# Fitting a nanobody to a VapC family toxin

This site asks a binder to satisfy exposed backbone groups, cover a hydrophobic patch and accommodate several lysines at once. The target is a type II toxin-antitoxin system VapC family toxin from Planctomycetota. All structures and binding effects here are predicted by computation rather than measured in a laboratory.

Target sequence: MILLDTHIWIWYLTKDTKLKERTYKLINLFNQNNEAYISSISIWEICKLHEKGKIKFSLPLRTWLNAALTKGILIQELSTDIYLDSCSLPGNFHGDPADQMIVATARTLNFKLVTYDKNISNYKHVELSSSSTKSSV

Starting nanobody: QVQLVESGGGLVQAGGSLRLSCTASGRTSDINSNAWFRQAPGKEREFLATVDFLMGMMYYMDSVKGRFTISRDKGKNTVYLQMDSLKPEDTAVYYCTAQLESEPGKQYWGQGTQVTVSS

Co-folded model of the target and the binder:
């Protein structure tokens, strides 16, 4: 199972060049097997980016999100255990609250996290996908 | 192969507006996104905004959000950058890029157009 951070999910959906070709192929393989997830906090992050004018869409926000969620990436909801872990992450994790939720989701469910974020990729208490920034081939 | 030509640059006073155009030729039906970058003298090239054609999403860097708008005329193979509320720090050479669906990870670049914002 893999968990995408919010930027990886957006870049996957849009085939953005910031997503390395090997990372795209890995996500697509896991997606085809129903093994690729986002945290539900990533939906909230899209909404906040849209509210701030950082992202705009050619469709209304609700319509765009509905279309995005039909592309096979599954949603992992936040649980009590995920919330508790996000507030007691071992070591010094310096990510924002959304990053803490994403990291806690991956840790609690034993998912491999796909990310290019340096704070997350340098964090030693979460399992990373082999296609993250250090191993893209 | 795709070729990109930027136009619409020039001299403008602070607070003014410009609209840049980027016209594509060649394998234009295979383009899945366009982006705008700029480079000021002595500085690194800076990503500004992108539009993707698969999901219809536009993304803006904080330095330009709310002031710049990326858009596309599909029929003319042209991408625009509407630049409003221009500041002297927006002075740069502006570049458009295209990505082809068949060539992931490769970007095609235009030769750039100069924008100069006087105070």
């Amino acid at each position: 199972m893999i968990l995408l951070d919010t930027h990886i999910w957006i870049w996957y959906l849009t085939k953005d060049t910031k997503l390395k070709e090997r990372t795209y192929k890995l996500i697509n393989l896991f997606n085809q097997n129903n093994e690729a997830y986002i945290s539900s906090i990533s939906i909230w992050e899209i909404c906040k980016l849209h509210e701030k004018g950082k992202i705009k869409f050619s469709l209304p926000l609700r319509t765009w999100l509905n279309a995005a969620l039909t592309k096979g990436i599954l949603i992992q909801e936040l649980s009590t255990d995920i919330y508790l872990d996000s507030c007691s992450l071992p070591g010094n994790f310096h990510g924002d609250p959304a990053d803490q939720m994403i990291v806690a989701t991956a840790r609690t469910l034993n998912f491999k996290l796909v990310t290019y974020d340096k704070n997350i990729s340098n964090y030693k208490h979460v399992e990373l996908s082999s296609s993250s920034t250090k191993s893209s081939v | 192969q795709v070729q990109l030509v930027e136009s619409g640059g020039g001299l403008v006073q602070a607070g003014g507006s410009l609209r840049l155009s980027c016209t594509a030729s060649g394998r234009t039906s295979d383009i899945n996104s366009n982006a705008w970058f700029r480079q000021a003298p002595g500085k690194e090239r800076e990503f500004l905004a992108t539009v993707d054609f698969l999901m219809g999403m536009m993304y803006y860097m904080d330095s330009v959000k709310g002031r710049f708008t990326i858009s596309r005329d599909k029929g003319k193979n042209t991408v625009y950058l509407q630049m409003d509320s221009l500041k002297p720090e927006d002075t740069a050479v502006y570049y458009c890029t295209a990505q082809l669906e068949s060539e992931p990870g490769k970007q095609y670049w235009g030769q750039g157009t100069q924008v100069t914002v006087s105070s």

Numbering is sequential along each chain, not by an antibody scheme. Initially, binder residues 56 to 60 pair like a strand with target K54 to S58, binder M55 and M57 cover the hydrophobic patch, and CDR3 meets the target's K15 to T17 loop. Each trial makes substitutions in the best binder so far, the incumbent.

## Trial 1

G to L at position 56 yields a much looser predicted binder. This CDR2 glycine hydrogen-bonds backbone to backbone with target S58, whereas the variant has no reliable docked structure. Leucine may crowd the pairing or disfavor a turn that glycine permits.

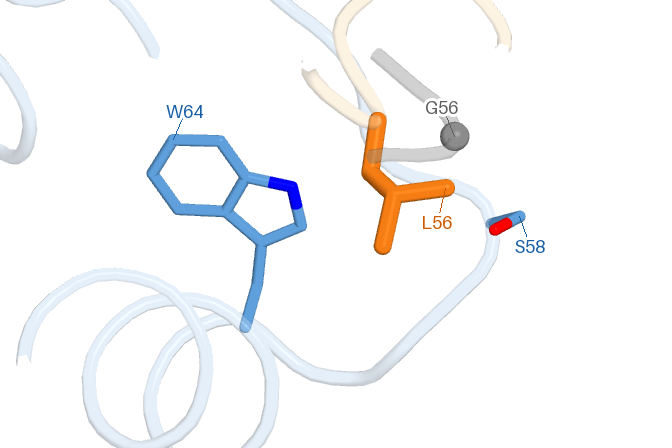
G to L at position 56, overlaid on the earlier pose near target S58 and W64, with the old side chain gray, the new orange and target residues blue. Throughout, dashed lines are the polar contacts of just the one model drawn; some don't hold up in repeat predictions, and the text doesn't count them.

## Trial 2

Q to K at position 99 is predicted to benefit binding and enters the incumbent. In CDR3, glutamine hydrogen-bonds to the backbone of target K15 and T17; lysine keeps a hydrogen bond to T17. Its positive charge may suit nearby target D16, although no salt bridge appears here.

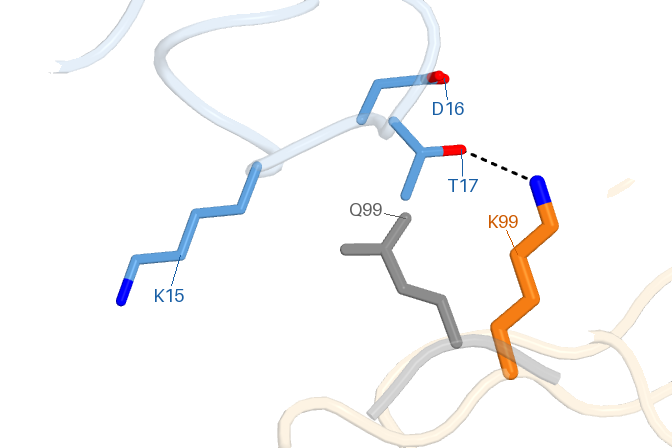
Q to K at position 99, with target K15, D16 and T17.

## Trial 3

Relative to the incumbent, D to N at position 52, L to E at position 54 and M to F at position 57 make a poorer predicted binder. Within CDR2, N52 adds a hydrogen bond to the target T14 backbone, E54 trades packing on target K15 for a salt bridge, and phenylalanine extends position 57's reach to target T14 and I55. These apparent gains leave the loss unexplained, though binder E54 and E101 might compete for K15.

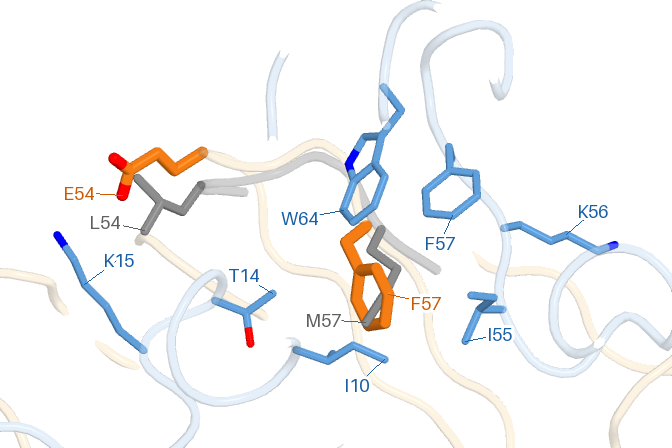
M to F at position 57 and L to E at position 54, with target residues including I10, K15 and W64.

## Trial 4

Binding-wise, the variant with E to Y at position 101 is predicted to be severely impaired. The CDR3 glutamate forms a salt bridge with target K15, and with tyrosine no dependable pose emerges. K15 probably needs the acidic partner that this substitution removes.

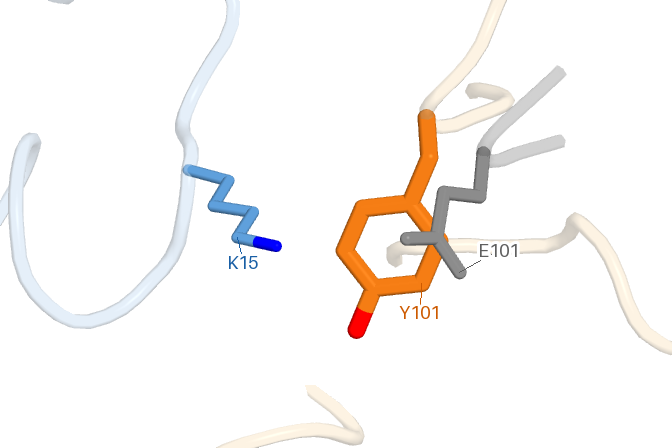
E to Y at position 101, with target K15.

## Trial 5

D to N at position 52, L to E at position 54 and E to Y at position 101 yield a tighter predicted binder, the new incumbent. Binder E54 now supplies the salt bridge to target K15, while Y101 packs against that lysine. Binder N52 gains a hydrogen bond to the target T14 backbone, and N32 in CDR1 bonds to the backbone of both T14 and K15. Moving the acid to position 54 plausibly frees position 101 for a ring, which would explain why substitutions from two losing trials succeed together.

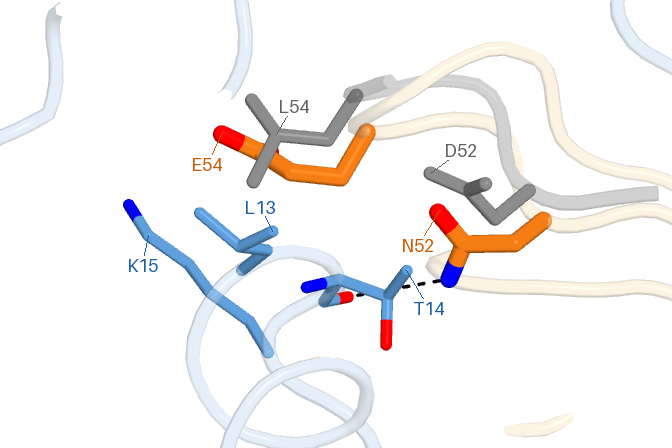
L to E at position 54 and D to N at position 52, with target L13, T14 and K15.

## Trial 6

N to M at position 32, Y to N at position 101 and G to T at position 105 are predicted to be strongly detrimental. Binder M32 rests on target K15 but cannot reproduce asparagine's hydrogen bonds. N101 only grazes K15, and T105 loses glycine's faint contact with target T17. The loop's weakened support may explain the loss, but no single substitution can be blamed.

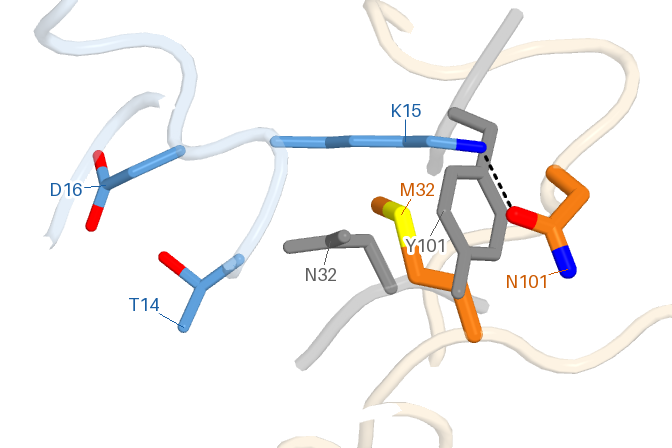
N to M at position 32 and Y to N at position 101, with target T14, K15 and D16.

## Trial 7

Relative to the incumbent, M to F at position 57 makes an equivalent predicted binder, so methionine stays. The ring keeps methionine's contacts with target I10, I55 and F57 and adds T14 and W64. Either nonpolar side chain apparently fills the patch adequately.

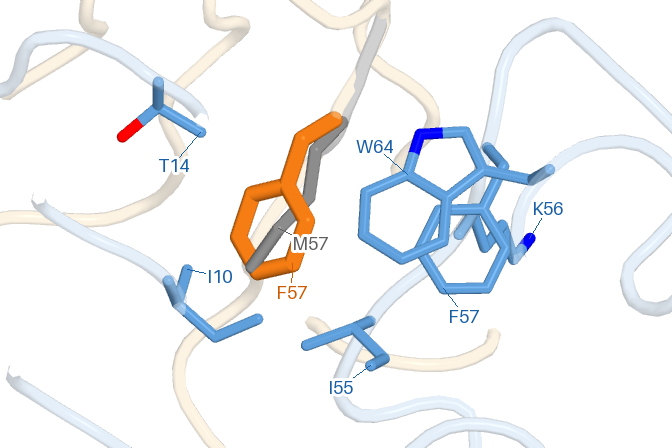
M to F at position 57, with target I10, T14, I55, K56, F57 and W64.

## Trial 8

Predicted binding is impaired by G to A at position 56, Y to D at position 59 and P to R at position 104. Binder A56 preserves the backbone bond to target S58. R104 keeps proline's contact with target T17 and adds a salt bridge to E21 and a bond to the L19 backbone. D59 replaces ring packing on target K54 with a salt bridge, but binder D62 and K65 lose their hold on that lysine. The new charge pairs may not repay what is displaced.

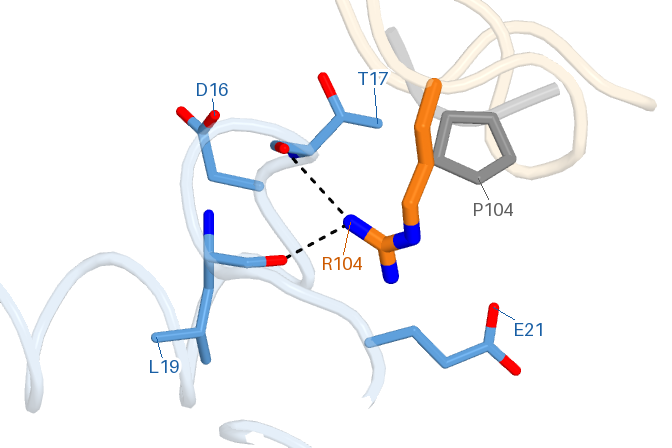
P to R at position 104, with target D16, T17, L19 and E21.

## Trial 9

N to Y at position 52, E to P at position 54 and G to D at position 105 yield a predicted binder equivalent to the incumbent, which stays. Binder Y52 hydrogen-bonds to target D16 instead of the T14 backbone. P54 still packs on target T14 and K15, without a salt bridge, and D105 makes no lasting contact. An acid facing K15 is thus dispensable in this combination, perhaps because the D16 contact compensates.

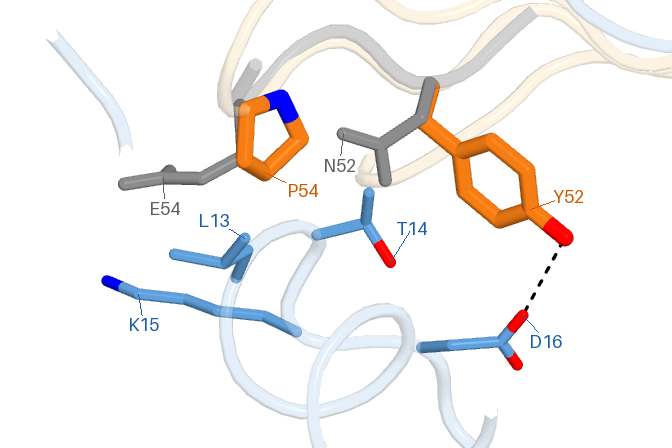
E to P at position 54 and N to Y at position 52, with target L13 through D16.

## Trial 10

N to Q at position 52 is predicted to be neutral and is not kept. The longer amide bonds to target D16 instead of the T14 backbone, while binder E54 loses its salt bridge and N32 its bond to T14. Gains and losses seem to balance.

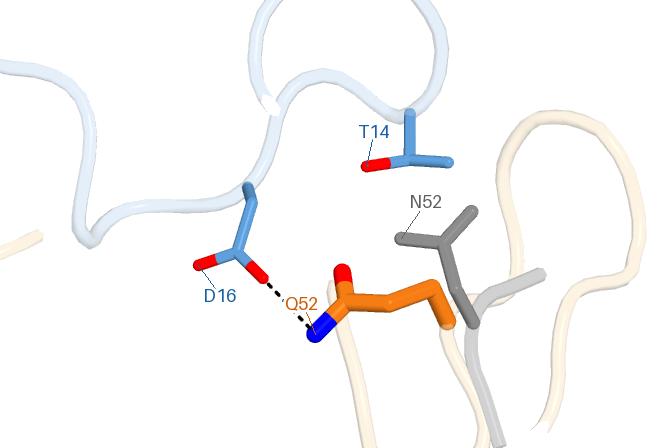
N to Q at position 52, with target T14 and D16.

## Trial 11

Relative to the incumbent, N to D at position 52, Y to K at position 101 and P to V at position 104 make a far poorer predicted binder. Binder D52 lacks the donor needed for the target T14 backbone bond. K101 and V104 lose their predecessors' packing on target K15 and T17, respectively. Repulsion between the lysines may contribute, but the effects cannot be separated.

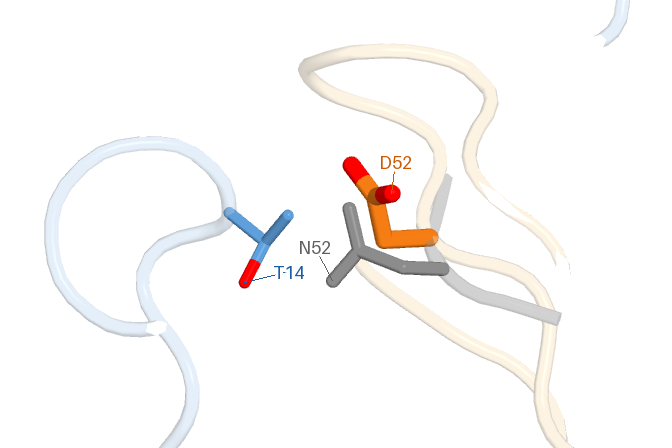
N to D at position 52, with target T14.

## Trial 12

Binding-wise, the variant with L to H at position 100 is predicted to be impaired. Both side chains merely brush target T17. Binder N32 loses its bond to target T14 and binder K65 its packing on target K54, suggesting an indirect effect, perhaps through the shape of CDR3.

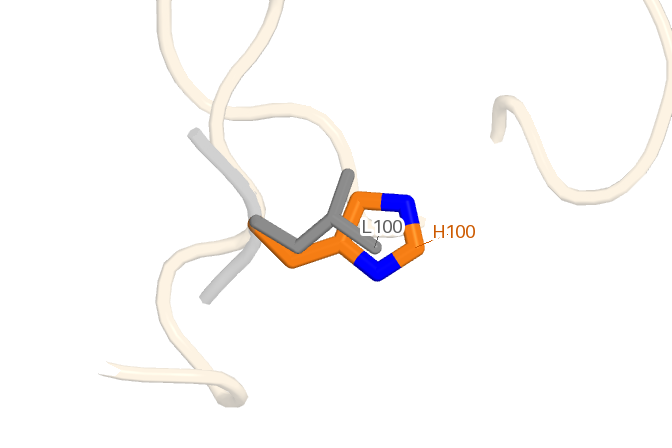
L to H at position 100, with no target residue close enough to draw.

## Trial 13

Y to F at position 59 yields a predicted binder on a par with the incumbent, so tyrosine stays. Both rings pack on target K54 and I55, suggesting that the hydroxyl contributes little.

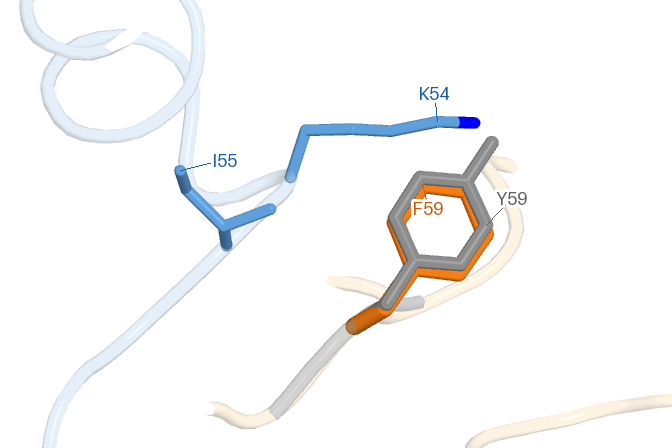
Y to F at position 59, with target K54 and I55.

## Trial 14

M to Y at position 57 is predicted to be detrimental. Tyrosine retains the contacts with target I10, I55 and F57 and adds T14. Since phenylalanine is tolerated, the likely cost is placing a hydroxyl against this nonpolar patch.

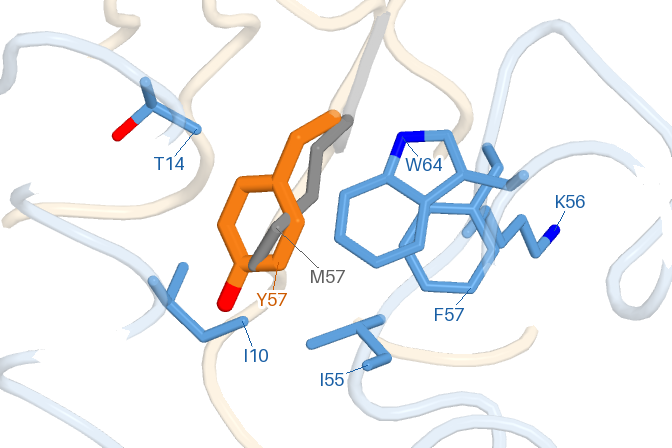
M to Y at position 57, with target I10, T14, I55, K56, F57 and W64.

## Trial 15

Relative to the incumbent, K to Y at position 106 makes a better predicted binder and is carried forward. Neither CDR3 side chain holds a stable target contact. Binder K99 gains a salt bridge with target D16 as P104 leaves target T17, so the benefit may come from repositioning the loop.

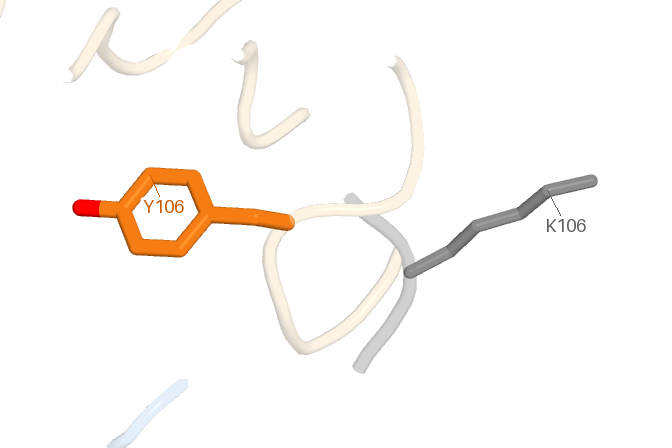
K to Y at position 106, with the old binder overlaid on the new pose and no target residue close enough to draw.

## Trial 16

Predicted binding is greatly impaired by Y to W at position 101. Tryptophan still packs on target K15, so the contacts do not explain the loss. The larger ring may fit poorly.

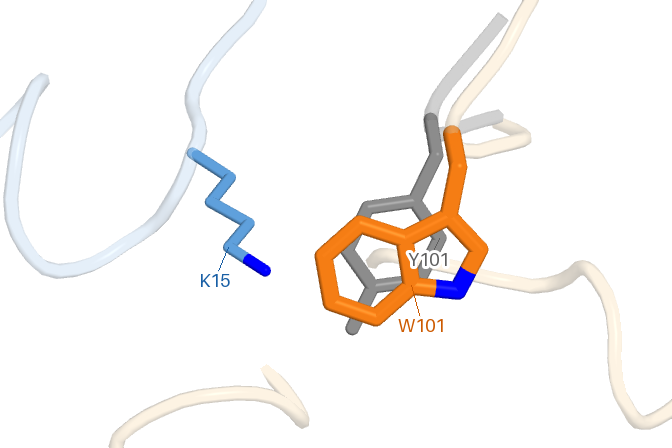
Y to W at position 101, with target K15.

## Trial 17

Y to G at position 101 yields a much looser predicted binder. Packing on target K15 disappears, leaving a marginal contact with T17, and binder N32 loses its bond to the K15 backbone. Tyrosine may help hold this arrangement together.

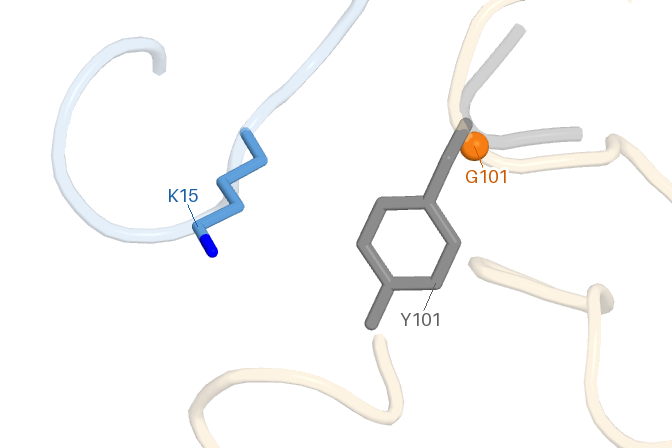
Y to G at position 101, with target K15.

## Trial 18

M to D at position 57 is predicted to be highly detrimental. Methionine's packing on target I10, I55 and F57 gives way to a complex that cannot be modelled convincingly. Burying a carboxylate there is probably too costly.

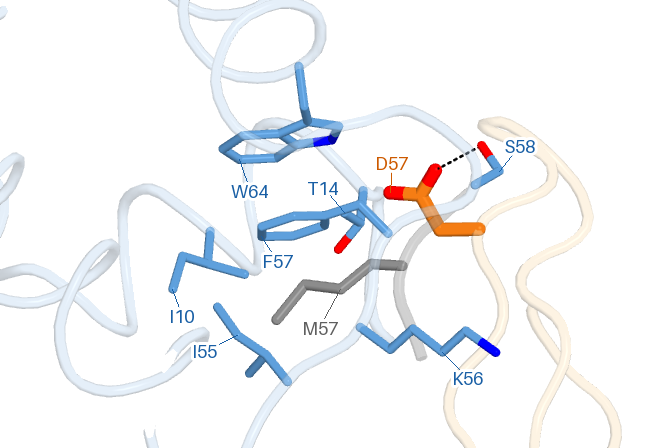
M to D at position 57, with target residues including I10, I55, F57 and W64.

## What the target favors

The best design is the incumbent from trial 15, carrying N52, E54, K99, Y101 and Y106. Its interface is confidently modelled, and it is predicted to bind far better than the start.

Final nanobody: QVQLVESGGGLVQAGGSLRLSCTASGRTSDINSNAWFRQAPGKEREFLATVNFEMGMMYYMDSVKGRFTISRDKGKNTVYLQMDSLKPEDTAVYYCTAKLYSEPGYQYWGQGTQVTVSS

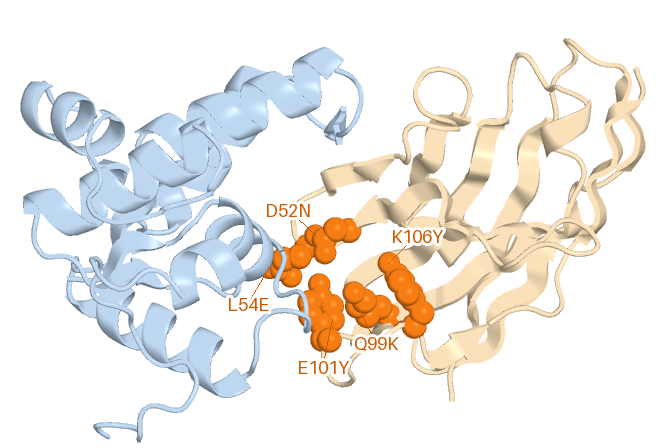
The final complex, with the target pale blue, the binder pale orange and side chains that differ from the start as orange spheres.

The predictions favor preserving the pairing of binder G56, M58 and Y60 with the backbone of target S58, K56 and K54. Binder M55 covers target L13, W64 and A68, position 57 suits methionine or phenylalanine, and either tyrosine or phenylalanine at 59 joins binder D62 and K65 around target K54.

At target T14 to D16, they favor binder N32 and N52 as hydrogen-bond donors, K99 opposite D16, and Y101 against K15 alongside an acid at 54. Positions 52 and 54 allow some alternatives, and tyrosine at 106 appears to help indirectly.

They argue against leucine at binder position 56, a hydroxyl or acid at 57, histidine at 100, and a much larger or smaller side chain at 101. Tyrosine at 101 is favored only together with the accompanying CDR2 changes, so substitutions around target K15 are best judged as a group.